Antibody Fv variants against a Burkholderiales ATPase with chaperone activity

A helical leucine flanked by acidic residues is the most distinctive feature of this site on the target, an ATPase with chaperone activity from Burkholderiales. All three heavy-chain CDRs of the starting antibody Fv converge on it. Every complex described here is a computed model, and every outcome is predicted from those models rather than measured.

Target sequence: MNDSITLPASFVSLYQPEGRTRPELPLREIAERHELCEDMAQMLAEPARALPLALGITEADVLERMHAVAGADDTGLSPAEATWVVRRLAELLGWPDPGA

Starting design: VH: EVQLVESGGGLVQPGGSLRLSCAASGFSFRRYNMNWVRQAPGKGLEWVGEIKNFVGSSTTHYAESVKGRFTISRDDSKNSLYLQMNSLKTEDTAVYYCARLKREYFVRNKKEVHKSPWGQGTTVTVSS VL: DIVMTQTPLSLSVTPGQPASISCKSSQSLIDFLLKNNLNWVLQKPGQSPQRLIYEASNRASGVPDRFSGSGSGTDFTLKISRVEAEDVGVYYCMQDYGPPTFGQGTKLEIK

Computed backbone of the complex, before any changes:
């Protein structure tokens, strides 16, 4: 049994109303959505690393492009989840955090 | 061993209804978008429609030829995909396949992401 | 809908000889990740379809290296360097850039 499933506070906060500690979704559902968002960030890392050279664009431009990918209607991610994916992607790549 | 097994095909009169099922095993079904593809006798492959995974809230998309008549649904607890076909026409006669077709953004294992399993198919005949 | 056009529609090949199939799309299949959303699918006689090539040039698991895909944007080619008896069937290109669509198919026969 995995008893150390730890959700990043940054991810759990996506489901918390401002000023509250209790999330709006069951924790097991939040954990599933986190796993998918993490998987997407990991999957995007290889293409993202290739794009500055391929297109002659900056790391920030690449992250904006990845935000469009994560936020596309067919992914089903919320805007907040898509932003989290891109910030996690920047972290994975060692690139500057694009901020809010 | 990834498997998709279709069932529910048969003979039906024009204007009739039929419900196809697809049983999935060997993979995390709820994480994948699923597709129906059909092949009329002696013809090529035709995409019928898609249902998104649970992140995409199981939204559906259809080919124009079936829109309004066919409904795709899924039951992730039973690893099952369904196609409800109403107002059937003779041109709906085909072998119907369930399949995983599109690349998945939500799976980091490249060997799994690029698998494209198809079922064996189930035959629907629409005839008077 | 993205229209996929294959040529030839029928191909008869002596065993051991090469074969080549062309696929053209009505619009570019390059996505925001610079991947070509083009697949090659084979349906052998009496069997279900199976994917041979994804992202224009990558062989699916278990596909022999005599199969190769090439091309980008709107023009794609599947090549078989030396055709074998088990290669007979109908080859389809399929795009997964948008709602999937298939080419008309190319029937490969041994002569």
């Amino acid at each position: 049994m995995n008893d150390s499933i730890t959700l990043p506070a940054s991810f759990v906060s996506l489901y918390q109303p401002e000023g509250r500690t209790r999330p709006e979704l069951p924790l097991r559902e939040i954990a599933e959505r986190h796993e998918l968002c993490e998987d997407m960030a990991q999957m995007l890392a290889e293409p993202a690393r290739a794009l500055p050279l391929a297109l002659g664009i900056t790391e920030a431009d690449v992250l904006e492009r990845m935000h469009a990918v994560a936020g596309a209607d067919d992914t089903g991610l919320s805007p907040a989840e898509a932003t989290w994916v891109v910030r996690r992607l920047a972290e994975l790549l060692g690139w500057p955090d694009p901020g809010a | 061993e990834v498997q998709l097994v279709e069932s529910g095909g048969g003979l039906v009169q024009p204007g009739g209804s039929l419900r196809l099922s697809c049983a999935a095993s060997g993979f995390s079904f709820r994480r994948y978008n699923m597709n129906w593809v059909r092949q009329a006798p002696g013809k090529g492959l035709e995409w019928v429609g898609e249902i998104k995974n649970f992140v995409g809230s199981s939204t559906t998309h259809y080919a124009e030829s079936v829109k309004g008549r066919f409904t795709i649904s899924r039951d992730d607890s039973k690893n099952s995909l369904y196609l409800q076909m109403n107002s059937l026409k003779t041109e709906d006669t085909a072998v119907y396949y369930c399949a995983r077709l599109k690349r998945e953004y939500f799976v980091r294992n490249k060997k799994e992401v690029h698998k494209s399993p198809w079922g064996q198919g189930t035959t629907v005949t629409v005839s008077s | 809908d993205i229209v996929m056009t294959q040529t030839p529609l029928s191909l008869s090949v002596t065993p051991g000889q090469p074969a080549s199939i062309s696929c053209k799309s009505s619009q570019s299949l390059i996505d925001f990740l610079l991947k070509n959303n083009l697949n090659w699918v084979l349906q052998k006689p009496g069997q279900s379809p199976q994917r041979l090539i994804y992202e224009a040039s990558n062989r699916a698991s278990g596909v022999p290296d005599r199969f190769s895909g090439s091309g980008s944007g709107t023009d794609f080619t599947l090549k078989i360097s030396r055709v074998e008896a088990e290669d007979v069937g109908v080859y389809y290109c399929m795009q997964d850039y948008g709602p999937p669509t298939f080419g008309q198919g190319t029937k490969l026969e041994i002569k």

Numbering is sequential along each chain and follows no antibody scheme. At the start, heavy-chain Arg31, Phe54, Val55 and Phe106 surround that leucine, target Leu36, while heavy-chain Tyr105 lies on target Met40 and Met43. Heavy-chain Arg30, Arg31, Arg108 and Lys110 pair with the target's acidic side chains. Light-chain Phe32, Leu33 and Leu34 cover a neighboring, mostly nonpolar surface.

Heavy-chain G56A, in CDR-H2, comes out ahead of the start in the prediction. Glycine only grazes target Thr75 and Gly76, and alanine is just as lightly in touch with those two and Asp74. Elsewhere, heavy-chain Arg31 gains packing against target Glu35. The methyl group may steady the loop, since it adds little direct contact. G56A is carried forward.

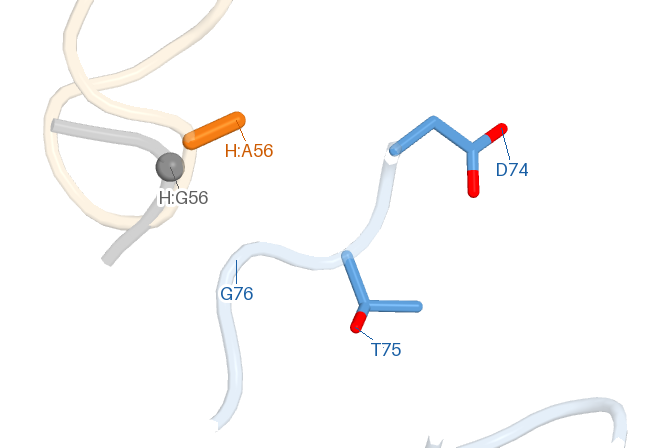
Heavy-chain G56A beside target Asp74, Thr75 and Gly76, with the old residue in gray, the new side chain in orange and the target residues in blue. Dashes in these pictures mark polar contacts in a single prediction; the discussion ignores those that don't recur across predictions.

Heavy-chain F106Q, in CDR-H3, is predicted to destabilize the complex severely relative to the best design so far. Phenylalanine rests against target Leu36, Met40, Thr75 and Leu77, whereas the glutamine design cannot be placed reliably on the target. A polar amide is probably a poor match for this largely hydrophobic pocket.

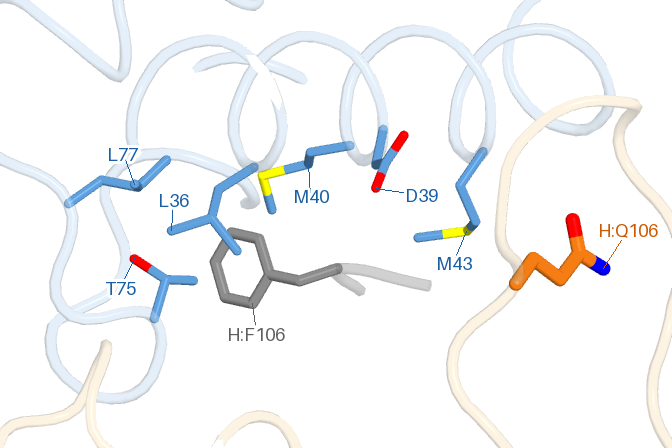
Heavy-chain F106Q, laid onto the earlier design's pose, near target Leu36, Met40, Thr75 and Leu77.

Heavy-chain Y105M, also in CDR-H3, leaves the prediction about level. In the best design so far, tyrosine contacts target Met40 and Val69, while methionine reaches target Leu44 instead. One nonpolar contact seems to compensate for another, and tyrosine stays.

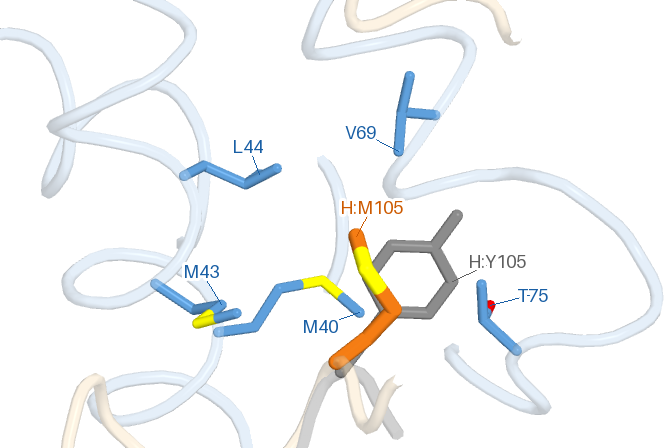
Heavy-chain Y105M among target Met40, Met43, Leu44 and Val69.

Heavy-chain F106L is expected to reduce affinity. Leucine keeps the ring's contacts with target Leu36 and Met40 but gives up Thr75 and Leu77, and light-chain Phe32 loses its packing against target Arg65. Hydrophobic character alone appears insufficient when the side chain spans only part of the pocket.

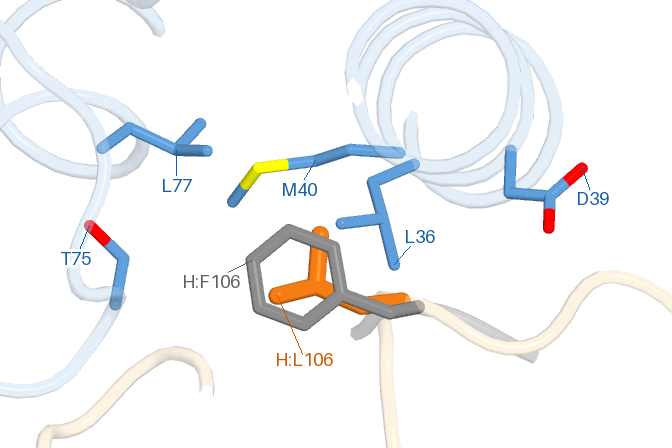
Heavy-chain F106L with target Leu36, Met40, Thr75 and Leu77.

With heavy-chain F106W, the design falls far behind in the prediction. Tryptophan touches target Leu36, Met40, Thr75 and Leu77 just as phenylalanine does, so the contacts do not explain the drop. One possibility is that the larger ring fits only with strain. Phenylalanine is retained.

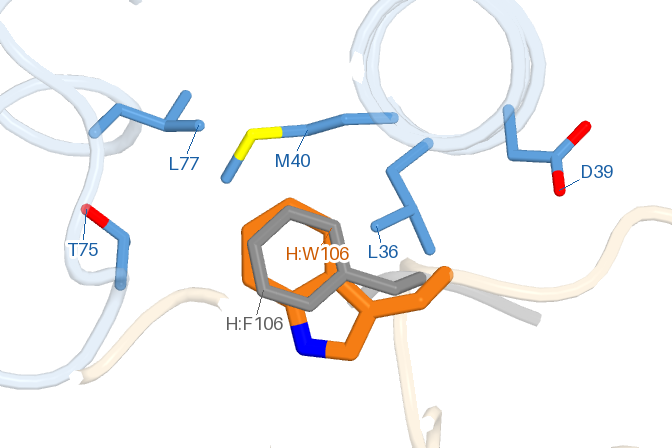
Heavy-chain F106W against target Leu36, Met40, Thr75 and Leu77.

Back in CDR-H2, heavy-chain A56K is expected to hurt badly. Alanine sits at the very edge of target Asp74, Thr75 and Gly76, and with lysine the model finds no dependable binding arrangement. A long, charged side chain may be hard to accommodate here, despite the nearby aspartate.

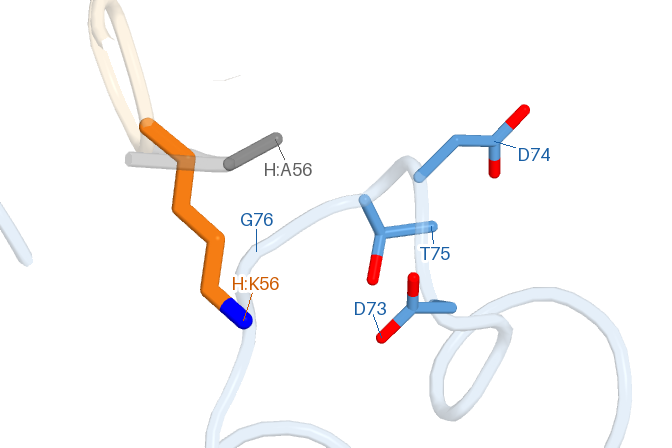
Heavy-chain A56K near target Asp73, Asp74, Thr75 and Gly76.

Heavy-chain F54I, in the same loop, is greatly inferior by the score. The phenyl ring lies across target Glu32 and Leu36, one helical turn apart, while isoleucine holds no consistent contact with the target. Its shorter, branched shape presumably cannot reproduce the reach of the flat ring.

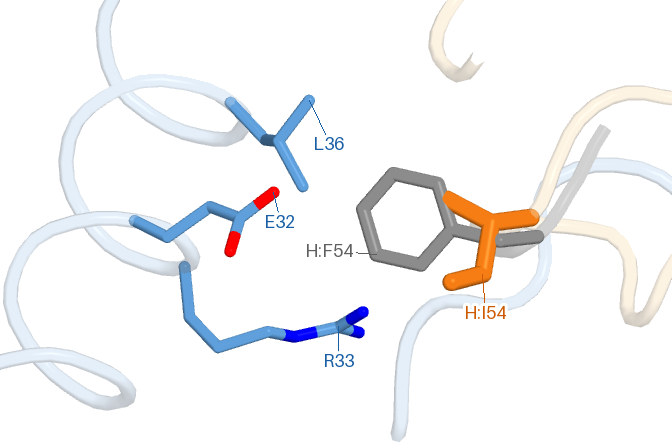
Heavy-chain F54I beside target Glu32, Arg33 and Leu36.

A large loss of affinity is expected from heavy-chain A56R. Where alanine only brushes target Asp74, Thr75 and Gly76, arginine presses against them and forms a hydrogen bond to the Asp74 backbone. These added contacts do not account for the outcome. Taken with lysine, the result suggests that bulk or positive charge here costs more than the contacts return, and alanine stays.

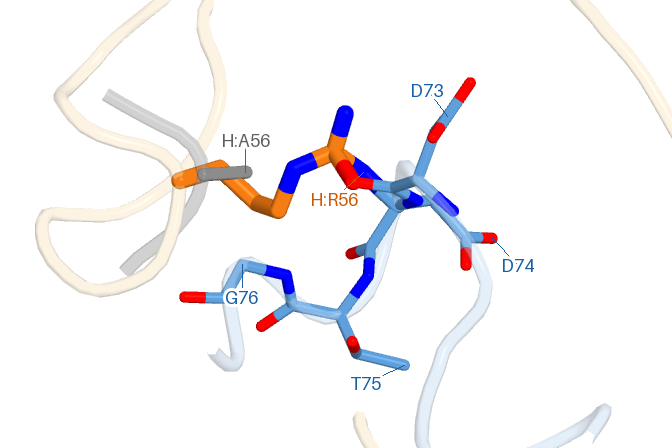
Heavy-chain A56R with target Asp73, Asp74, Thr75 and Gly76.

Heavy-chain F54K is predicted to destabilize the complex strongly. The ring that covers target Glu32 and Leu36 is gone, and the modeled placement of the Fv becomes uncertain. Lysine could in principle pair with the glutamate, but this position appears to depend on nonpolar packing.

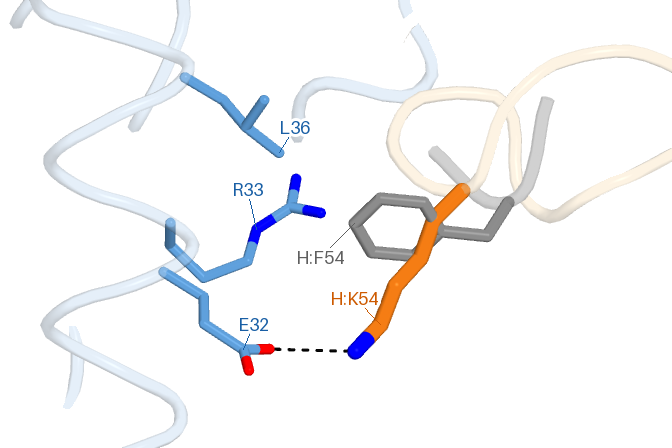
Heavy-chain F54K near target Glu32, Arg33 and Leu36.

At the adjacent position, heavy-chain V55Y comes out far behind in the prediction. In the best design so far, valine fits against target Leu36 and Gly76, whereas the tyrosine design yields no trustworthy pose. The space between the target's helix and loop is probably too tight for a phenol ring, and valine is kept.

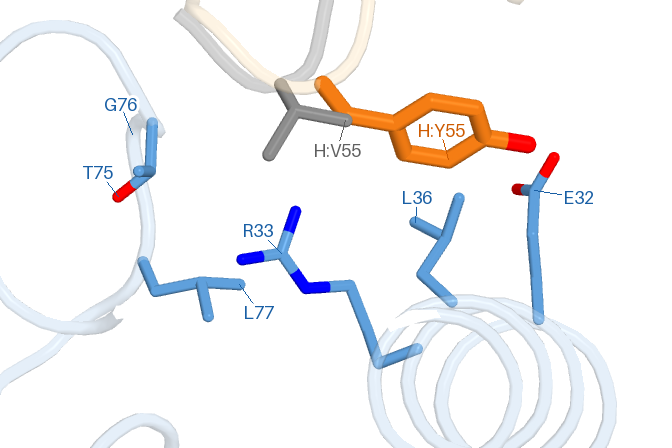
Heavy-chain V55Y, laid onto the earlier design's pose, among target Arg33, Leu36, Gly76 and Leu77.

Heavy-chain Y105L is expected neither to help nor to hurt appreciably. Leucine preserves tyrosine's contact with target Met40 and drops the one with Val69, while heavy-chain Arg108 picks up target Met43. As with methionine, an aliphatic side chain seems able to stand in for the ring. Tyrosine remains in the best design so far.

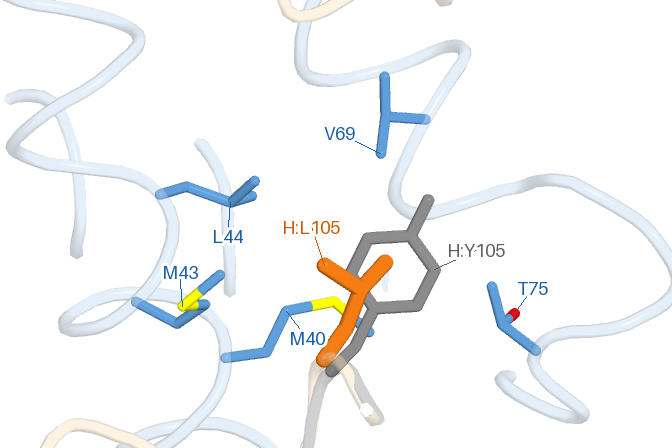
Heavy-chain Y105L with target Met40, Met43, Leu44 and Val69.

Heavy-chain F54G is inferior by the score. Removing the side chain abolishes the packing against target Glu32 and Leu36, and heavy-chain Val55 also loses touch with target Gly76. The missing ring is a plausible cause shared with the isoleucine and lysine designs, though the contacts do not show why glycine costs less than either.

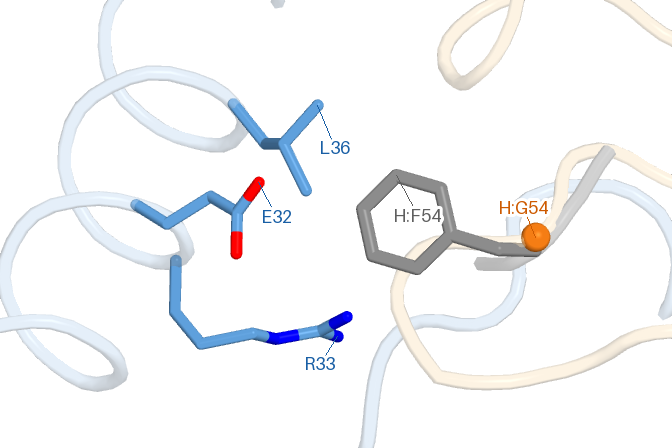
Heavy-chain F54G beside target Glu32, Arg33 and Leu36.

Heavy-chain V113R, in CDR-H3, is expected to enhance affinity. Valine makes no lasting contact with the target, but arginine reaches target Met43, and heavy-chain Tyr105 gains a contact with target Thr75. No new salt bridge appears, so the benefit may come from the long side chain extending the packed surface. V113R joins G56A in the best design so far.

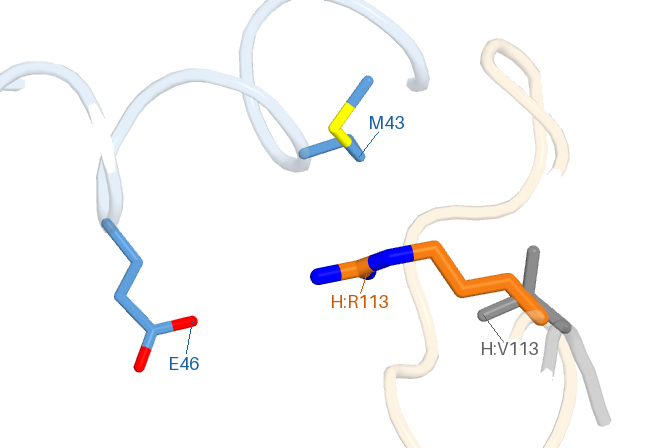
Heavy-chain V113R near target Met43 and Glu46.

In the same loop, heavy-chain R108I is predicted to destabilize the complex. Isoleucine still lies against target Asp39 and Gln42 but cannot form arginine's salt bridge with Asp39. Heavy-chain Arg31 also loses its packing against target Glu35. The charge pair likely supplies something that packing alone does not, and arginine stays.

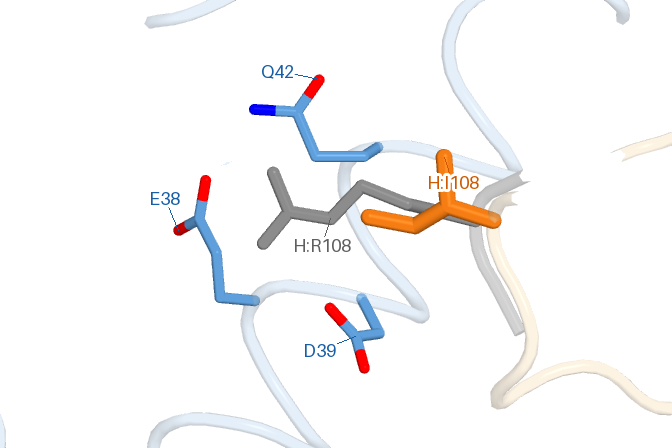
Heavy-chain R108I with target Glu38, Asp39 and Gln42.

Light-chain F32L, in CDR-L1, is superior by the score. Leucine retains the backbone hydrogen bond to target Arg65 and the packing against Arg65 and Val69, and it loses phenylalanine's contact with target Ala68. The contacts offer no clear reason for the gain, although a smaller side chain may settle more easily against this helix. F32L is carried forward.

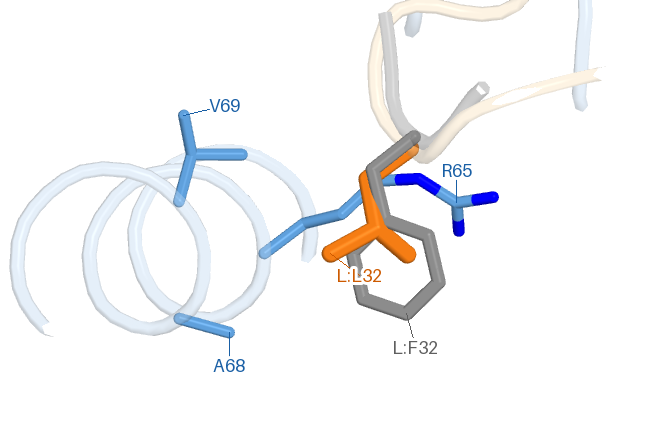
Light-chain F32L against target Arg65, Ala68 and Val69.

Predicted affinity is essentially unchanged by heavy-chain R30H, in CDR-H1. Arginine's salt bridge with target Glu32 gives way to a hydrogen bond and packing between histidine and the same glutamate. The two ways of engaging it appear comparable, and arginine is kept.

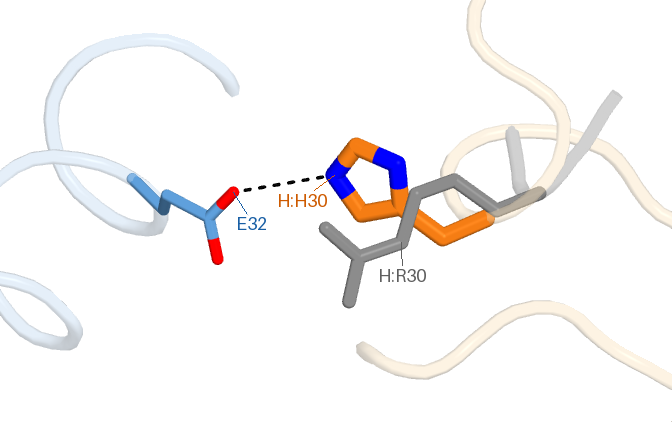
Heavy-chain R30H beside target Glu32.

Light-chain L34W, in CDR-L1, comes out about even in the prediction. Tryptophan covers target Leu51 and Leu55 as leucine does, and light-chain Leu32 gains a contact with target Ala68. This patch seems to have room for a larger hydrophobic group without rewarding it, and the substitution is not adopted.

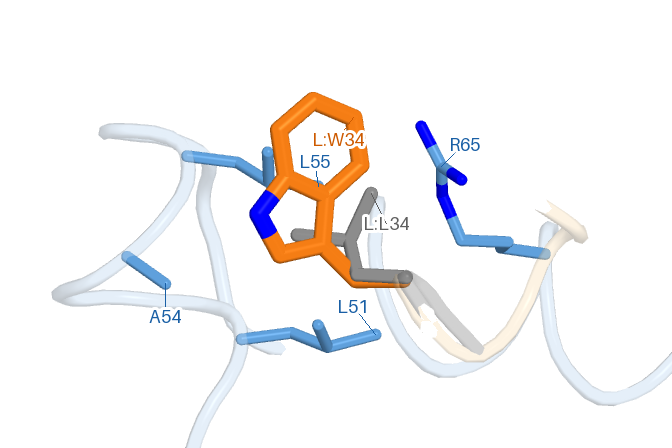
Light-chain L34W with target Leu51, Ala54, Leu55 and Arg65.

The best design overall carries heavy-chain G56A and V113R with light-chain F32L. It comes out far ahead of the start in the prediction, and its interface is modeled with confidence.

Final design: VH: EVQLVESGGGLVQPGGSLRLSCAASGFSFRRYNMNWVRQAPGKGLEWVGEIKNFVASSTTHYAESVKGRFTISRDDSKNSLYLQMNSLKTEDTAVYYCARLKREYFVRNKKERHKSPWGQGTTVTVSS VL: DIVMTQTPLSLSVTPGQPASISCKSSQSLIDLLLKNNLNWVLQKPGQSPQRLIYEASNRASGVPDRFSGSGSGTDFTLKISRVEAEDVGVYYCMQDYGPPTFGQGTKLEIK

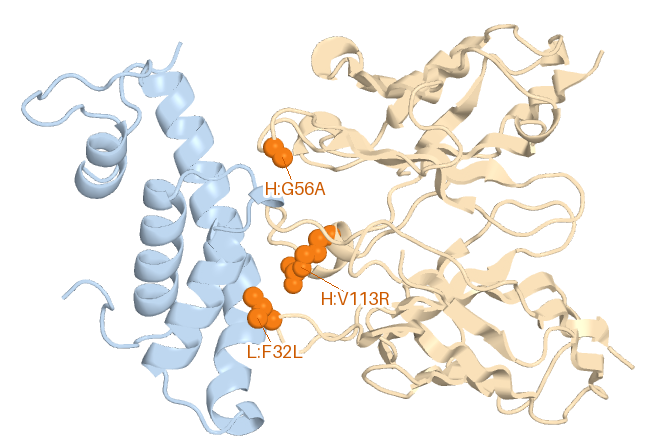
The whole final complex, with the target in pale blue, the binder in pale orange and the side chains from heavy-chain G56A and V113R and light-chain F32L as orange spheres.

Against this target, the predictions favor a closely fitted hydrophobic core around target Leu36 and Met40, built from phenylalanine at heavy-chain positions 54 and 106 and a compact valine at 55. Alanine is the preferred residue of those tried at heavy-chain 56. Around the core, they favor heavy-chain Arg108 paired with target Asp39 and heavy-chain Arg113 reaching target Met43. Heavy-chain Arg31 and Lys110 also form salt bridges, and light-chain Leu33 sits on target Leu44, Pro47 and Met66, but no substitution tests these three.

Leucine is favored over phenylalanine at light-chain 32. There is more latitude at heavy-chain 105 (tyrosine, methionine or leucine), heavy-chain 30 (arginine or histidine) and light-chain 34 (leucine or tryptophan). The predictions argue against replacing either core phenylalanine, even with another hydrophobic residue, against a bulky ring at heavy-chain 55 or a long basic side chain at heavy-chain 56, and against giving up the charge at heavy-chain 108.